# Substitutions in a nanobody directed at a tail tape measure chaperone

The target was the tail tape measure chaperone protein from Caudoviricetes.

Target sequence: MKKQTKSFSIDLIIDGKKRKFTKKGVKVKTMRSILKYYRDMEEMTEAMARGEKVDDLAVLDSMIVLLVEIFEMPEVTFEAIENSIELEDISTILENILGTIMGVDESKEA

Starting nanobody (VHH), numbered sequentially along the chain: QWQLVESGGGLVQAGGSLRLSCTASGFNFGFLTMGWYRQTAGNEREWVAFITADGDTSYADSVKGRFTISRDNAKNTVYLQMNSLKPEDTAVYYCAAKYPWSLRLSWGQGTPVTVSS

Predicted complex (target, then binder):
């Protein structure tokens, strides 16, 4: 029985040209990093709910670091992501990729 | 398109109880963290309670012991059982939803609750 794993992609500007990088699946090590990221985001959500301030730079950096780890490609670097992706888009890009990895997007909600 | 629809608000005397409901559609409900916030005129929304996909709950200090959040995943619904209501609980109550990887909340339209003395 074959497993079907949806691919996910990121578009980066490399040497002035738009390039698409596509991957299927992640290693166990990377899944551990994803789950830690989920835990960190839930903790921040609760902290914000209680009125605590969130370190926006730390949140931004954690998203970029996680994207680099997910792709595991020489061209997908922290700097390439910073230079290619608009600030208002990075959360949505990461969330879509994580949703694909976790299988959220494979079944449509009724 | 996603939707969050609250119901169950109304007028109740102090010391009474109400149960709020919020039905979610357009989400993968089994992944959602669900919550309740409330708002009075001229103020920011105040957090009331969260329940994670795994069923872990948390509450604001002002409602602990009086309010209980719960979920029914088969009905894509979250509940807020509000007991021992006080006039200070008067507010518009908003359902909120998020995936665990996001800091961004999705909001319902709100259901008003009035607690008379």
């Amino acid at each position: 029985m074959k497993k079907q794993t949806k691919s996910f992609s990121i578009d980066l500007i490399i040497d002035g040209k738009k390039r698409k990088f596509t991957k299927k699946g992640v290693k166990v090590k990377t899944m551990r990093s994803i789950l830690k990221y989920y835990r960190d985001m839930e903790e921040m959500t609760e902290a914000m709910a209680r009125g605590e301030k969130v370190d926006d730079l730390a949140v931004l950096d954690s998203m970029i670091v996680l994207l680099v780890e997910i792709f595991e490609m020489p061209e997908v670097t922290f700097e390439a992501i910073e230079n290619s992706i608009e600030l208002e888009d990075i959360s949505t890009i990461l969330e879509n990729i994580l949703g694909t990895i976790m299988g959220v997007d494979e079944s449509k909600e009724a | 398109q996603w939707q969050l629809v609250e119901s169950g608000g109304g007028l109740v005397q102090a010391g009474g109880s109400l149960r709020l409901s919020c039905t979610a559609s357009g989400f993968n409900f089994g992944f959602l963290t669900m919550g309740w916030y409330r708002q009075t005129a001229g103020n920011e929304r105040e957090w009331v309670a969260f329940i994670t996909a795994d069923g872990d709950t948390s509450y604001a200090d002002s409602v602990k012991g009086r309010f209980t959040i719960s979920r029914d995943n088969a009905k894509n619904t979250v509940y807020l059982q509000m007991n021992s209501l006080k006039p200070e609980d008067t507010a518009v109550y908003y359902c909120a939803a998020k995936y665990p990887w996001s800091l961004r909340l999705s909001w319902g339209q709100g259901t008003p609750v009035t607690v008379s003395s």

All structures and binding outcomes described here were predicted by computation, and none was measured in an assay.

## Gly30Asp+Pro100Met

In the starting binder, Gly30 of CDR1 made no stable contact, while Pro100 of CDR3 rested against target Tyr38 and Glu42. Compared with that design, the double mutant was predicted to bind better, and it became the parent sequence.

Asp30 found no steady partner, Met100 touched the same residues as proline had, and binder Trp101 lost its contact with target Tyr37. These contacts did not explain the gain, and neither substitution could be credited alone.

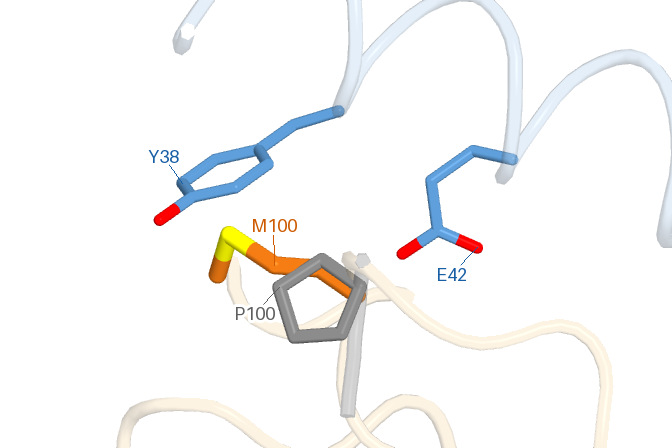
Pro100Met, with the old side chain in gray, the new one in orange, and target Tyr38 and Glu42 in blue. Throughout, dashed lines are the polar contacts of just the one model drawn; the text counts only contacts that most of the models share.

## Phe31Leu+Leu103Phe

Phe31 in CDR1 lay against target Met102 and Val104, and Leu103 in CDR3 sat among target Met41, Met44, Met48 and Val59. The prediction marked this mutant as probably a much worse binder than the parent sequence.

Leu31 only grazed target Val104, Phe103 retained just Met41 and Met44, and binder Lys98 lost a hydrogen bond to target Thr45. Both substitutions preserved hydrophobicity, which suggested that shape mattered at one or both sites.

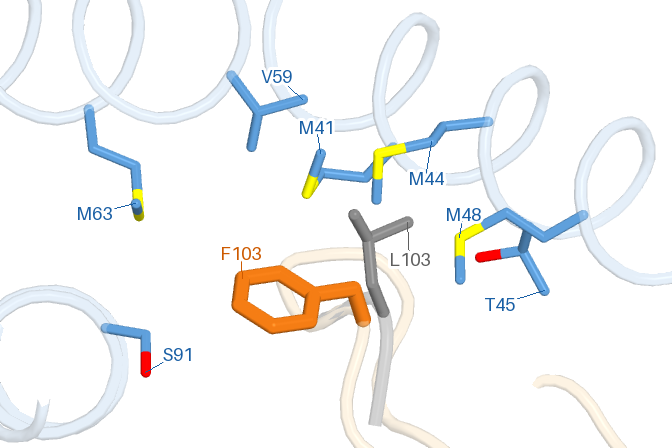
Leu103Phe among target residues including Met41, Met44, Met48 and Val59.

## Trp101Ile

Trp101 in CDR3 packed against target Tyr38, Glu95 and Leu98. Far weaker binding was computed for its replacement by isoleucine.

The mutant could not be placed reliably on the target. This single substitution pointed to a need for the broad indole ring, whose surface a smaller, branched side chain probably could not replace.

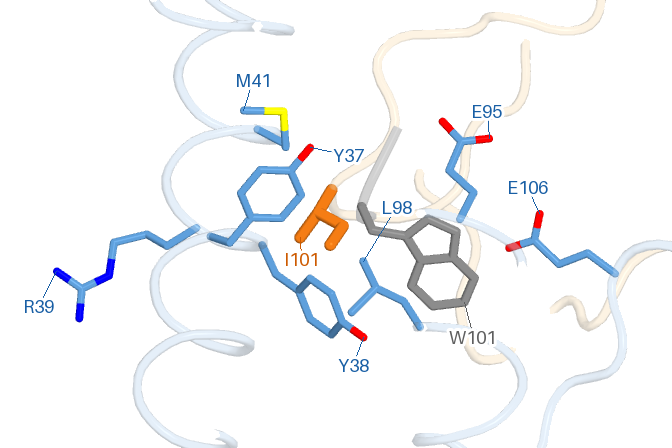
Trp101Ile laid onto the earlier design's pose, with target Tyr37, Tyr38, Glu95 and Leu98.

## Ser58Pro+Leu103Val

Ser58 in CDR2 only brushed target Glu46, whereas binder Leu103 contacted target Met41, Met44, Met48 and Val59. Here the substitutions lowered predicted binding.

Pro58 packed against Glu46, but Val103 reached only Met44 and Met48. The backbone of binder Trp101 gained a hydrogen bond to target Tyr37, while binder Ser102 lost one to target Glu95. Valine may have been too short for the hydrophobic patch, although proline could also have contributed.

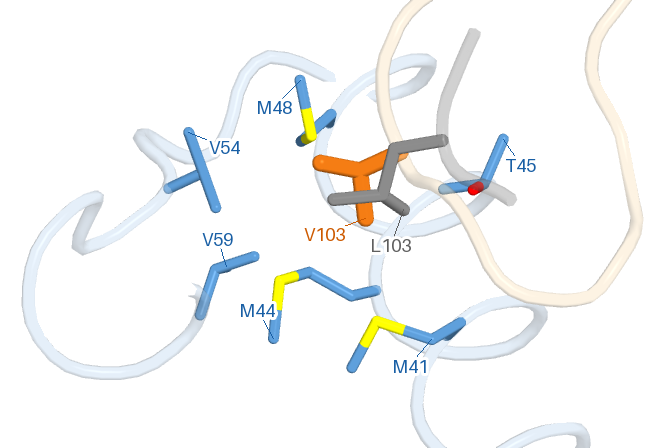
Leu103Val beside target Met41, Met44, Met48 and Val59.

## Asn28Asp

Asn28 in CDR1 made only marginal contact with target Val104. Assessed against the parent sequence, the aspartate mutant was predicted to bind better and was carried forward.

Asp28 formed salt bridges with target Lys2 and Lys108, packed against the latter, and hydrogen-bonded to the backbone of target Asp105. Binder Trp101 also gained contacts with target Gly99 and Met102. Since aspartate and asparagine are nearly the same size, the likely cause was the negative charge placed near two lysines.

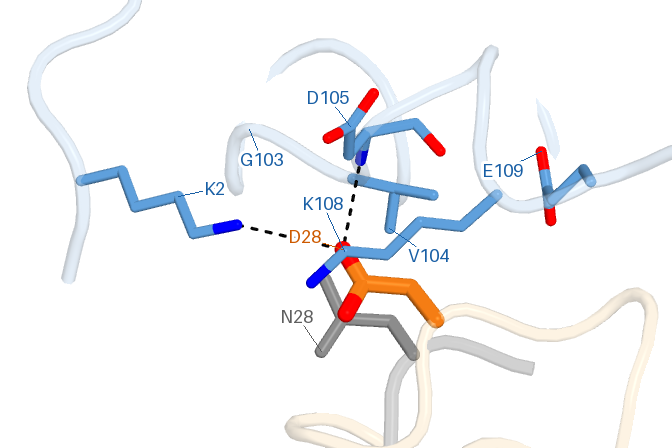
Asn28Asp with target Lys2, Val104, Asp105 and Lys108.

## Thr33Ile+Ser58Gly

Thr33 in CDR1 hydrogen-bonded to target Glu42, and binder Ser58 lightly touched target Glu46. Modelling identified the mutant as probably a far poorer binder.

No dependable pose emerged. Isoleucine lacks a hydroxyl to offer Glu42, which could account for the loss, but added flexibility from glycine could not be excluded.

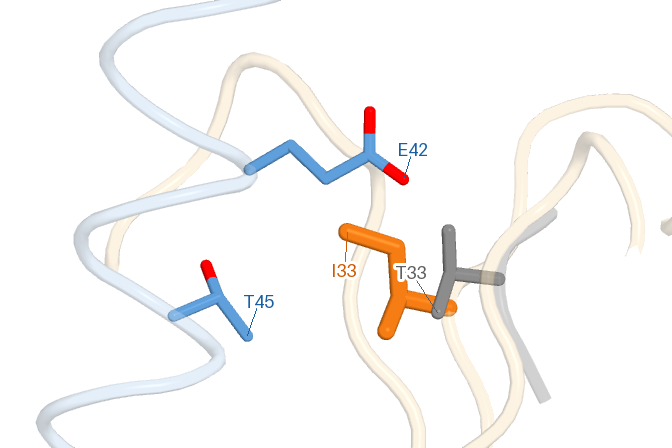
Thr33Ile near target Glu42 and Thr45.

## Phe50Gln+Ser58His

In CDR2, Phe50 lay on target Thr45 and Ala49, while Ser58 skimmed target Glu46. The computation gave much weaker binding for this pair of substitutions.

His58 packed against Glu46 and hydrogen-bonded to it, but Gln50 made only glancing contacts with target Glu42, Thr45 and Glu46. Losing the aromatic ring from this helical surface probably outweighed anything histidine added.

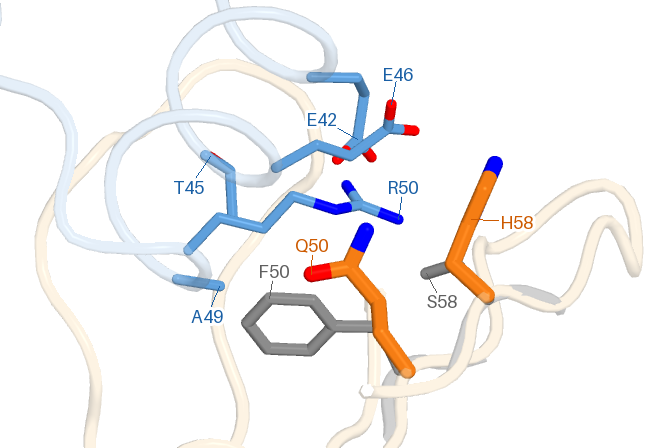
Phe50Gln+Ser58His with target Glu42, Thr45, Glu46 and Ala49.

## Trp101Val+Ser102Leu

In CDR3, Trp101 contacted target Tyr38, Glu95, Leu98, Gly99, Met102 and Val104, and its neighbour Ser102 hydrogen-bonded to Glu95. Here the two substitutions sharply reduced expected binding.

The modelled complex was too uncertain for contacts to be assigned. As with Trp101Ile, a small aliphatic residue seemed unable to stand in for the indole, and removing the serine hydroxyl may have added to the cost.

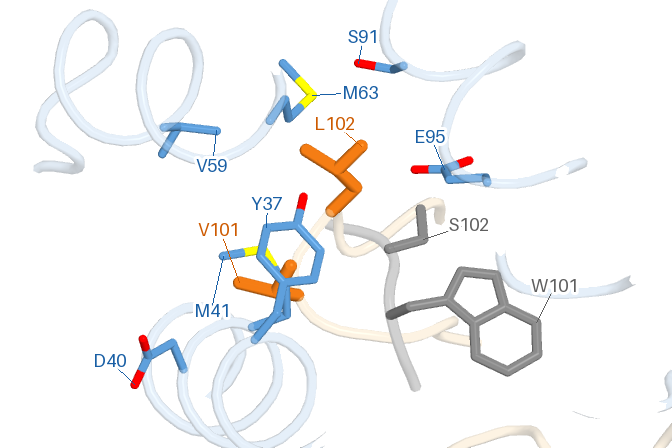
Trp101Val+Ser102Leu laid onto the earlier design's pose, with target Tyr37, Met41, Ser91 and Glu95.

## Tyr99Phe+Leu103Val

Tyr99 in CDR3 hydrogen-bonded to target Glu109, and binder Leu103 occupied the patch formed by target Met41, Met44, Met48 and Val59. Set against the parent sequence, the mutant was judged far worse in predicted binding.

It had no reliable pose. Phenylalanine lacks the tyrosine hydroxyl, and Leu103Val had already appeared in an unfavourable pair, so either substitution or both could have been responsible.

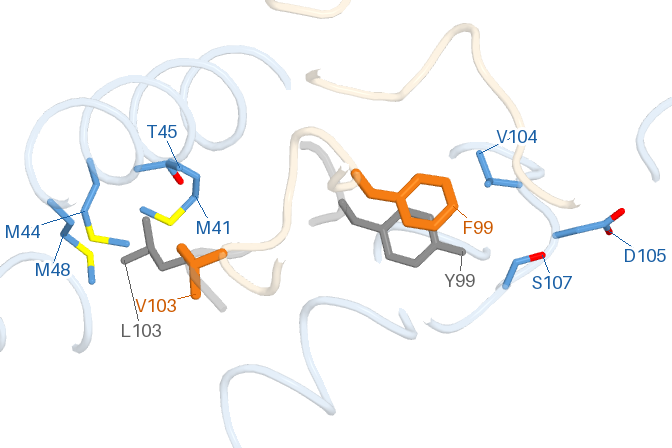
Tyr99Phe+Leu103Val with target Met41, Met44, Met48 and Val104.

## Thr33Ser

Binder Thr33, hydrogen-bonded to target Glu42, was replaced by serine, which keeps the hydroxyl but lacks the methyl group. The prediction classed this mutant as probably a worse binder.

Ser33 retained the bond, and binder Thr52 gained packing against Glu42. However, binder Asp28 lost its salt bridge to target Lys108, and binder Phe50 lost contact with target Ala49. The threonine methyl may therefore have helped to position the surrounding interface.

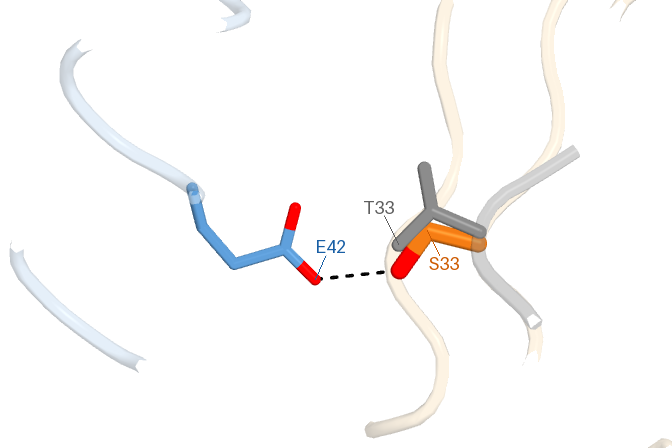
Thr33Ser beside target Glu42.

## Gly26Thr+Arg104Ser

Gly26 in CDR1 grazed target Lys108, Glu109 and Ala110, while Arg104 in CDR3 formed a salt bridge with target Glu95. Binding was computed to be far weaker for the double mutant.

Neither new residue held a steady contact, and binder Asp28 no longer packed against target Lys108. The missing salt bridge was a plausible cause, as was disturbance of CDR1 by a branched residue in place of glycine.

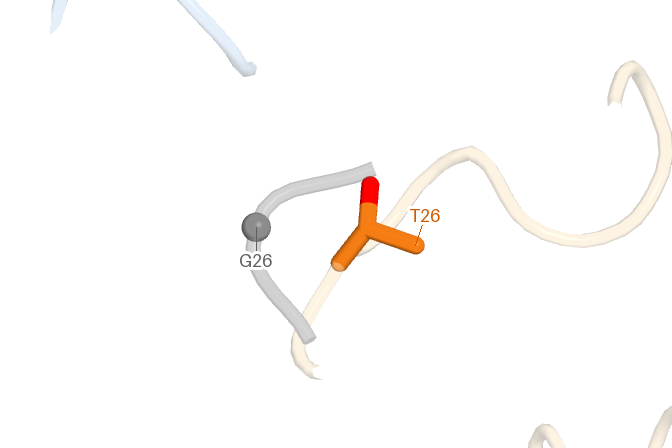
Gly26Thr, with the old binder laid onto the new pose and no target residue close enough to be drawn.

## Ser58Lys+Met100Gly

Binder Ser58 scarcely reached target Glu46, and binder Met100 rested on target Tyr38. Here the substitutions raised predicted binding, and the mutant became the parent sequence.

Lys58 packed against Glu46 and formed a salt bridge with it, whereas Gly100 only brushed target Tyr38, Met41 and Glu42. Elsewhere in CDR3, Tyr99 gained contact with target Val104, Trp101 hydrogen-bonded to the backbone of target Glu95, and Ser102 packed against that glutamate, although Leu103 lost target Met48. Charge pairing and a more flexible loop may both have helped, but their effects were not separated.

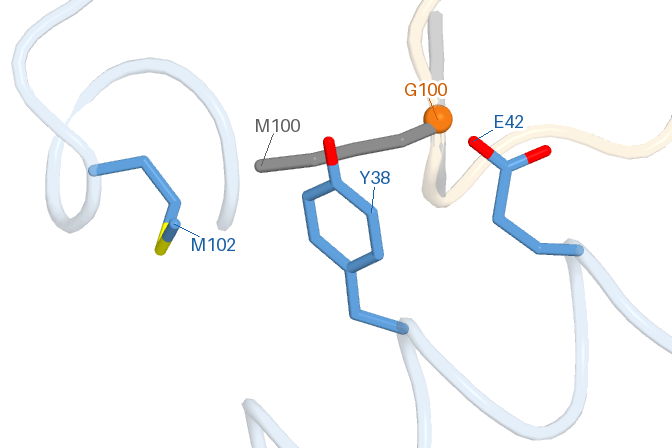
Met100Gly with target Tyr38, Glu42 and Met102.

## Gly26Ser+Phe27Arg

In CDR1, Gly26 lightly touched target Lys108 and Glu109, and Phe27 shared a backbone-to-backbone hydrogen bond with Lys108. In comparison with the parent sequence, the mutant's modelled binding was worse.

Ser26 grazed Lys108 and Arg27 packed against it. Binder Leu103 regained target Met48, but binder Asp28 lost its packing against Lys108 and its bond to target Asp105, and binder Tyr99 lost its bond to Glu109. A positive charge beside the target lysine, or the loss of glycine, may have unsettled this region.

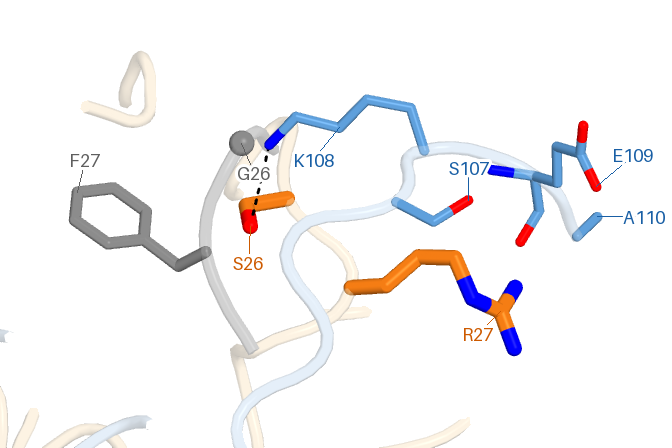
Gly26Ser+Phe27Arg, with the old binder laid onto the new pose, near target Ser107, Lys108, Glu109 and Ala110.

## Thr33Tyr

Binder Thr33, the hydrogen-bond partner of target Glu42, was exchanged for tyrosine. Modelling marked the result as probably a much worse binder.

Tyr33 packed against Glu42 and bonded to target Glu46 instead. Binder Asp28 gained packing with target Val104 and Asp105, and binder Asp30 gained a salt bridge to target Lys108. However, the salt bridges from binder Lys58 to Glu46 and binder Lys98 to Glu42 disappeared, as did the backbone hydrogen bond from binder Tyr59 to target Arg50. The bulky ring probably crowded this polar network.

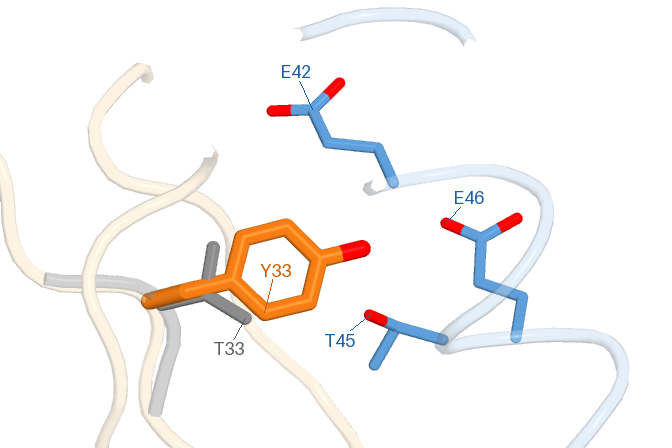
Thr33Tyr with target Glu42, Thr45 and Glu46.

## Gly26Lys+Lys98Ala

Binder Gly26 skimmed target Lys108 and Glu109. Lys98 in CDR3 formed a salt bridge with target Glu42 and both packed against and hydrogen-bonded to target Thr45. The computed binding of this mutant was far weaker.

No trustworthy pose was obtained. Alanine could supply neither polar interaction of Lys98, a likely cause, although Lys26 might also have been repelled by target Lys108.

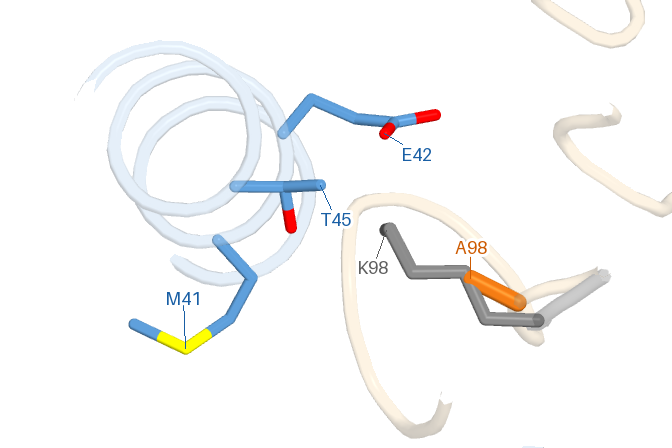
Lys98Ala laid onto the earlier design's pose, with target Met41, Glu42 and Thr45.

## Thr52Arg

Thr52 in CDR2 made slight contact with target Glu42. Here arginine left predicted binding about the same, and the parent sequence was retained.

Arg52 packed against Glu42 and formed a salt bridge with target Glu46, which binder Phe50 now also touched. However, binder Lys58 lost its bridge to Glu46, binder Asp56 brought a like charge near that glutamate, and binder Tyr59 lost its backbone bond to target Arg50. Arginine appeared to trade one salt bridge for another.

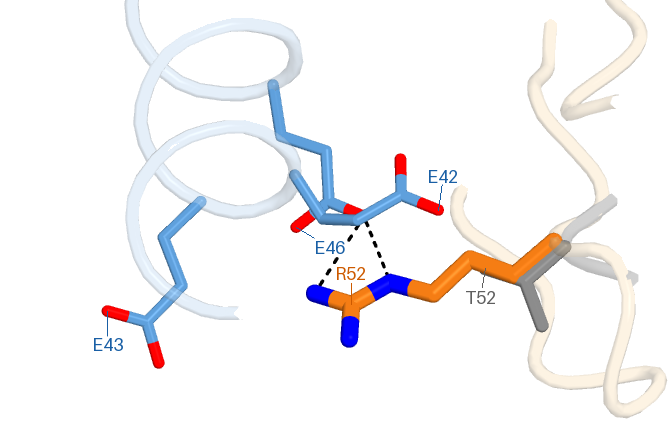
Thr52Arg with target Glu42, Glu43 and Glu46.

## Asn28Asp+Gly30Asp+Ser58Lys+Pro100Gly

The best design overall carried these four substitutions. Its interface was modelled with confidence, and it was predicted to bind far better than the starting nanobody.

Final sequence: QWQLVESGGGLVQAGGSLRLSCTASGFDFDFLTMGWYRQTAGNEREWVAFITADGDTKYADSVKGRFTISRDNAKNTVYLQMNSLKPEDTAVYYCAAKYGWSLRLSWGQGTPVTVSS

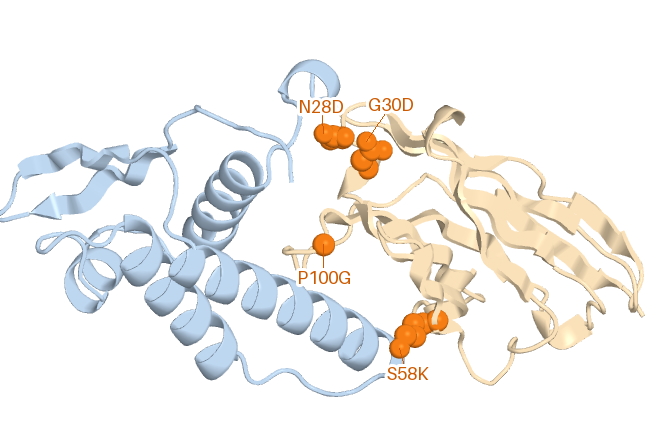
The whole final complex, with the target in pale blue, the binder in pale orange and the side chains that differ from the start as orange spheres.

The predictions favoured a hydrophobic centre built on CDR3: a large aromatic Trp101 against target Tyr38, Leu98 and Met102, and Leu103 against target Met41, Met44 and Val59. Binder Phe31 added aromatic packing around target Val104, as did framework Trp47 and CDR2 Phe50 around target Ala49.

Around that centre they favoured complementary charges, with an acidic binder residue at 28 facing target Lys2 and Lys108, and lysines at 58 and 98 facing target Glu46 and Glu42. Hydroxyls on binder Thr33, Tyr99 and Ser102 met target Glu42, Glu109 and Glu95, respectively, and the backbone of binder Phe27 paired with that of target Lys108. Binder position 100 needed no side chain.

The clearest changes to avoid in the binder were shrinking Trp101 and replacing Thr33, even with another hydroxyl-bearing residue. Paired substitutions also argued, less directly, for keeping Gly26, Phe27, Phe31, Phe50, Lys98, Tyr99, Leu103 and Arg104. A second positive charge directed at target Glu46 brought no predicted benefit once that glutamate had a partner.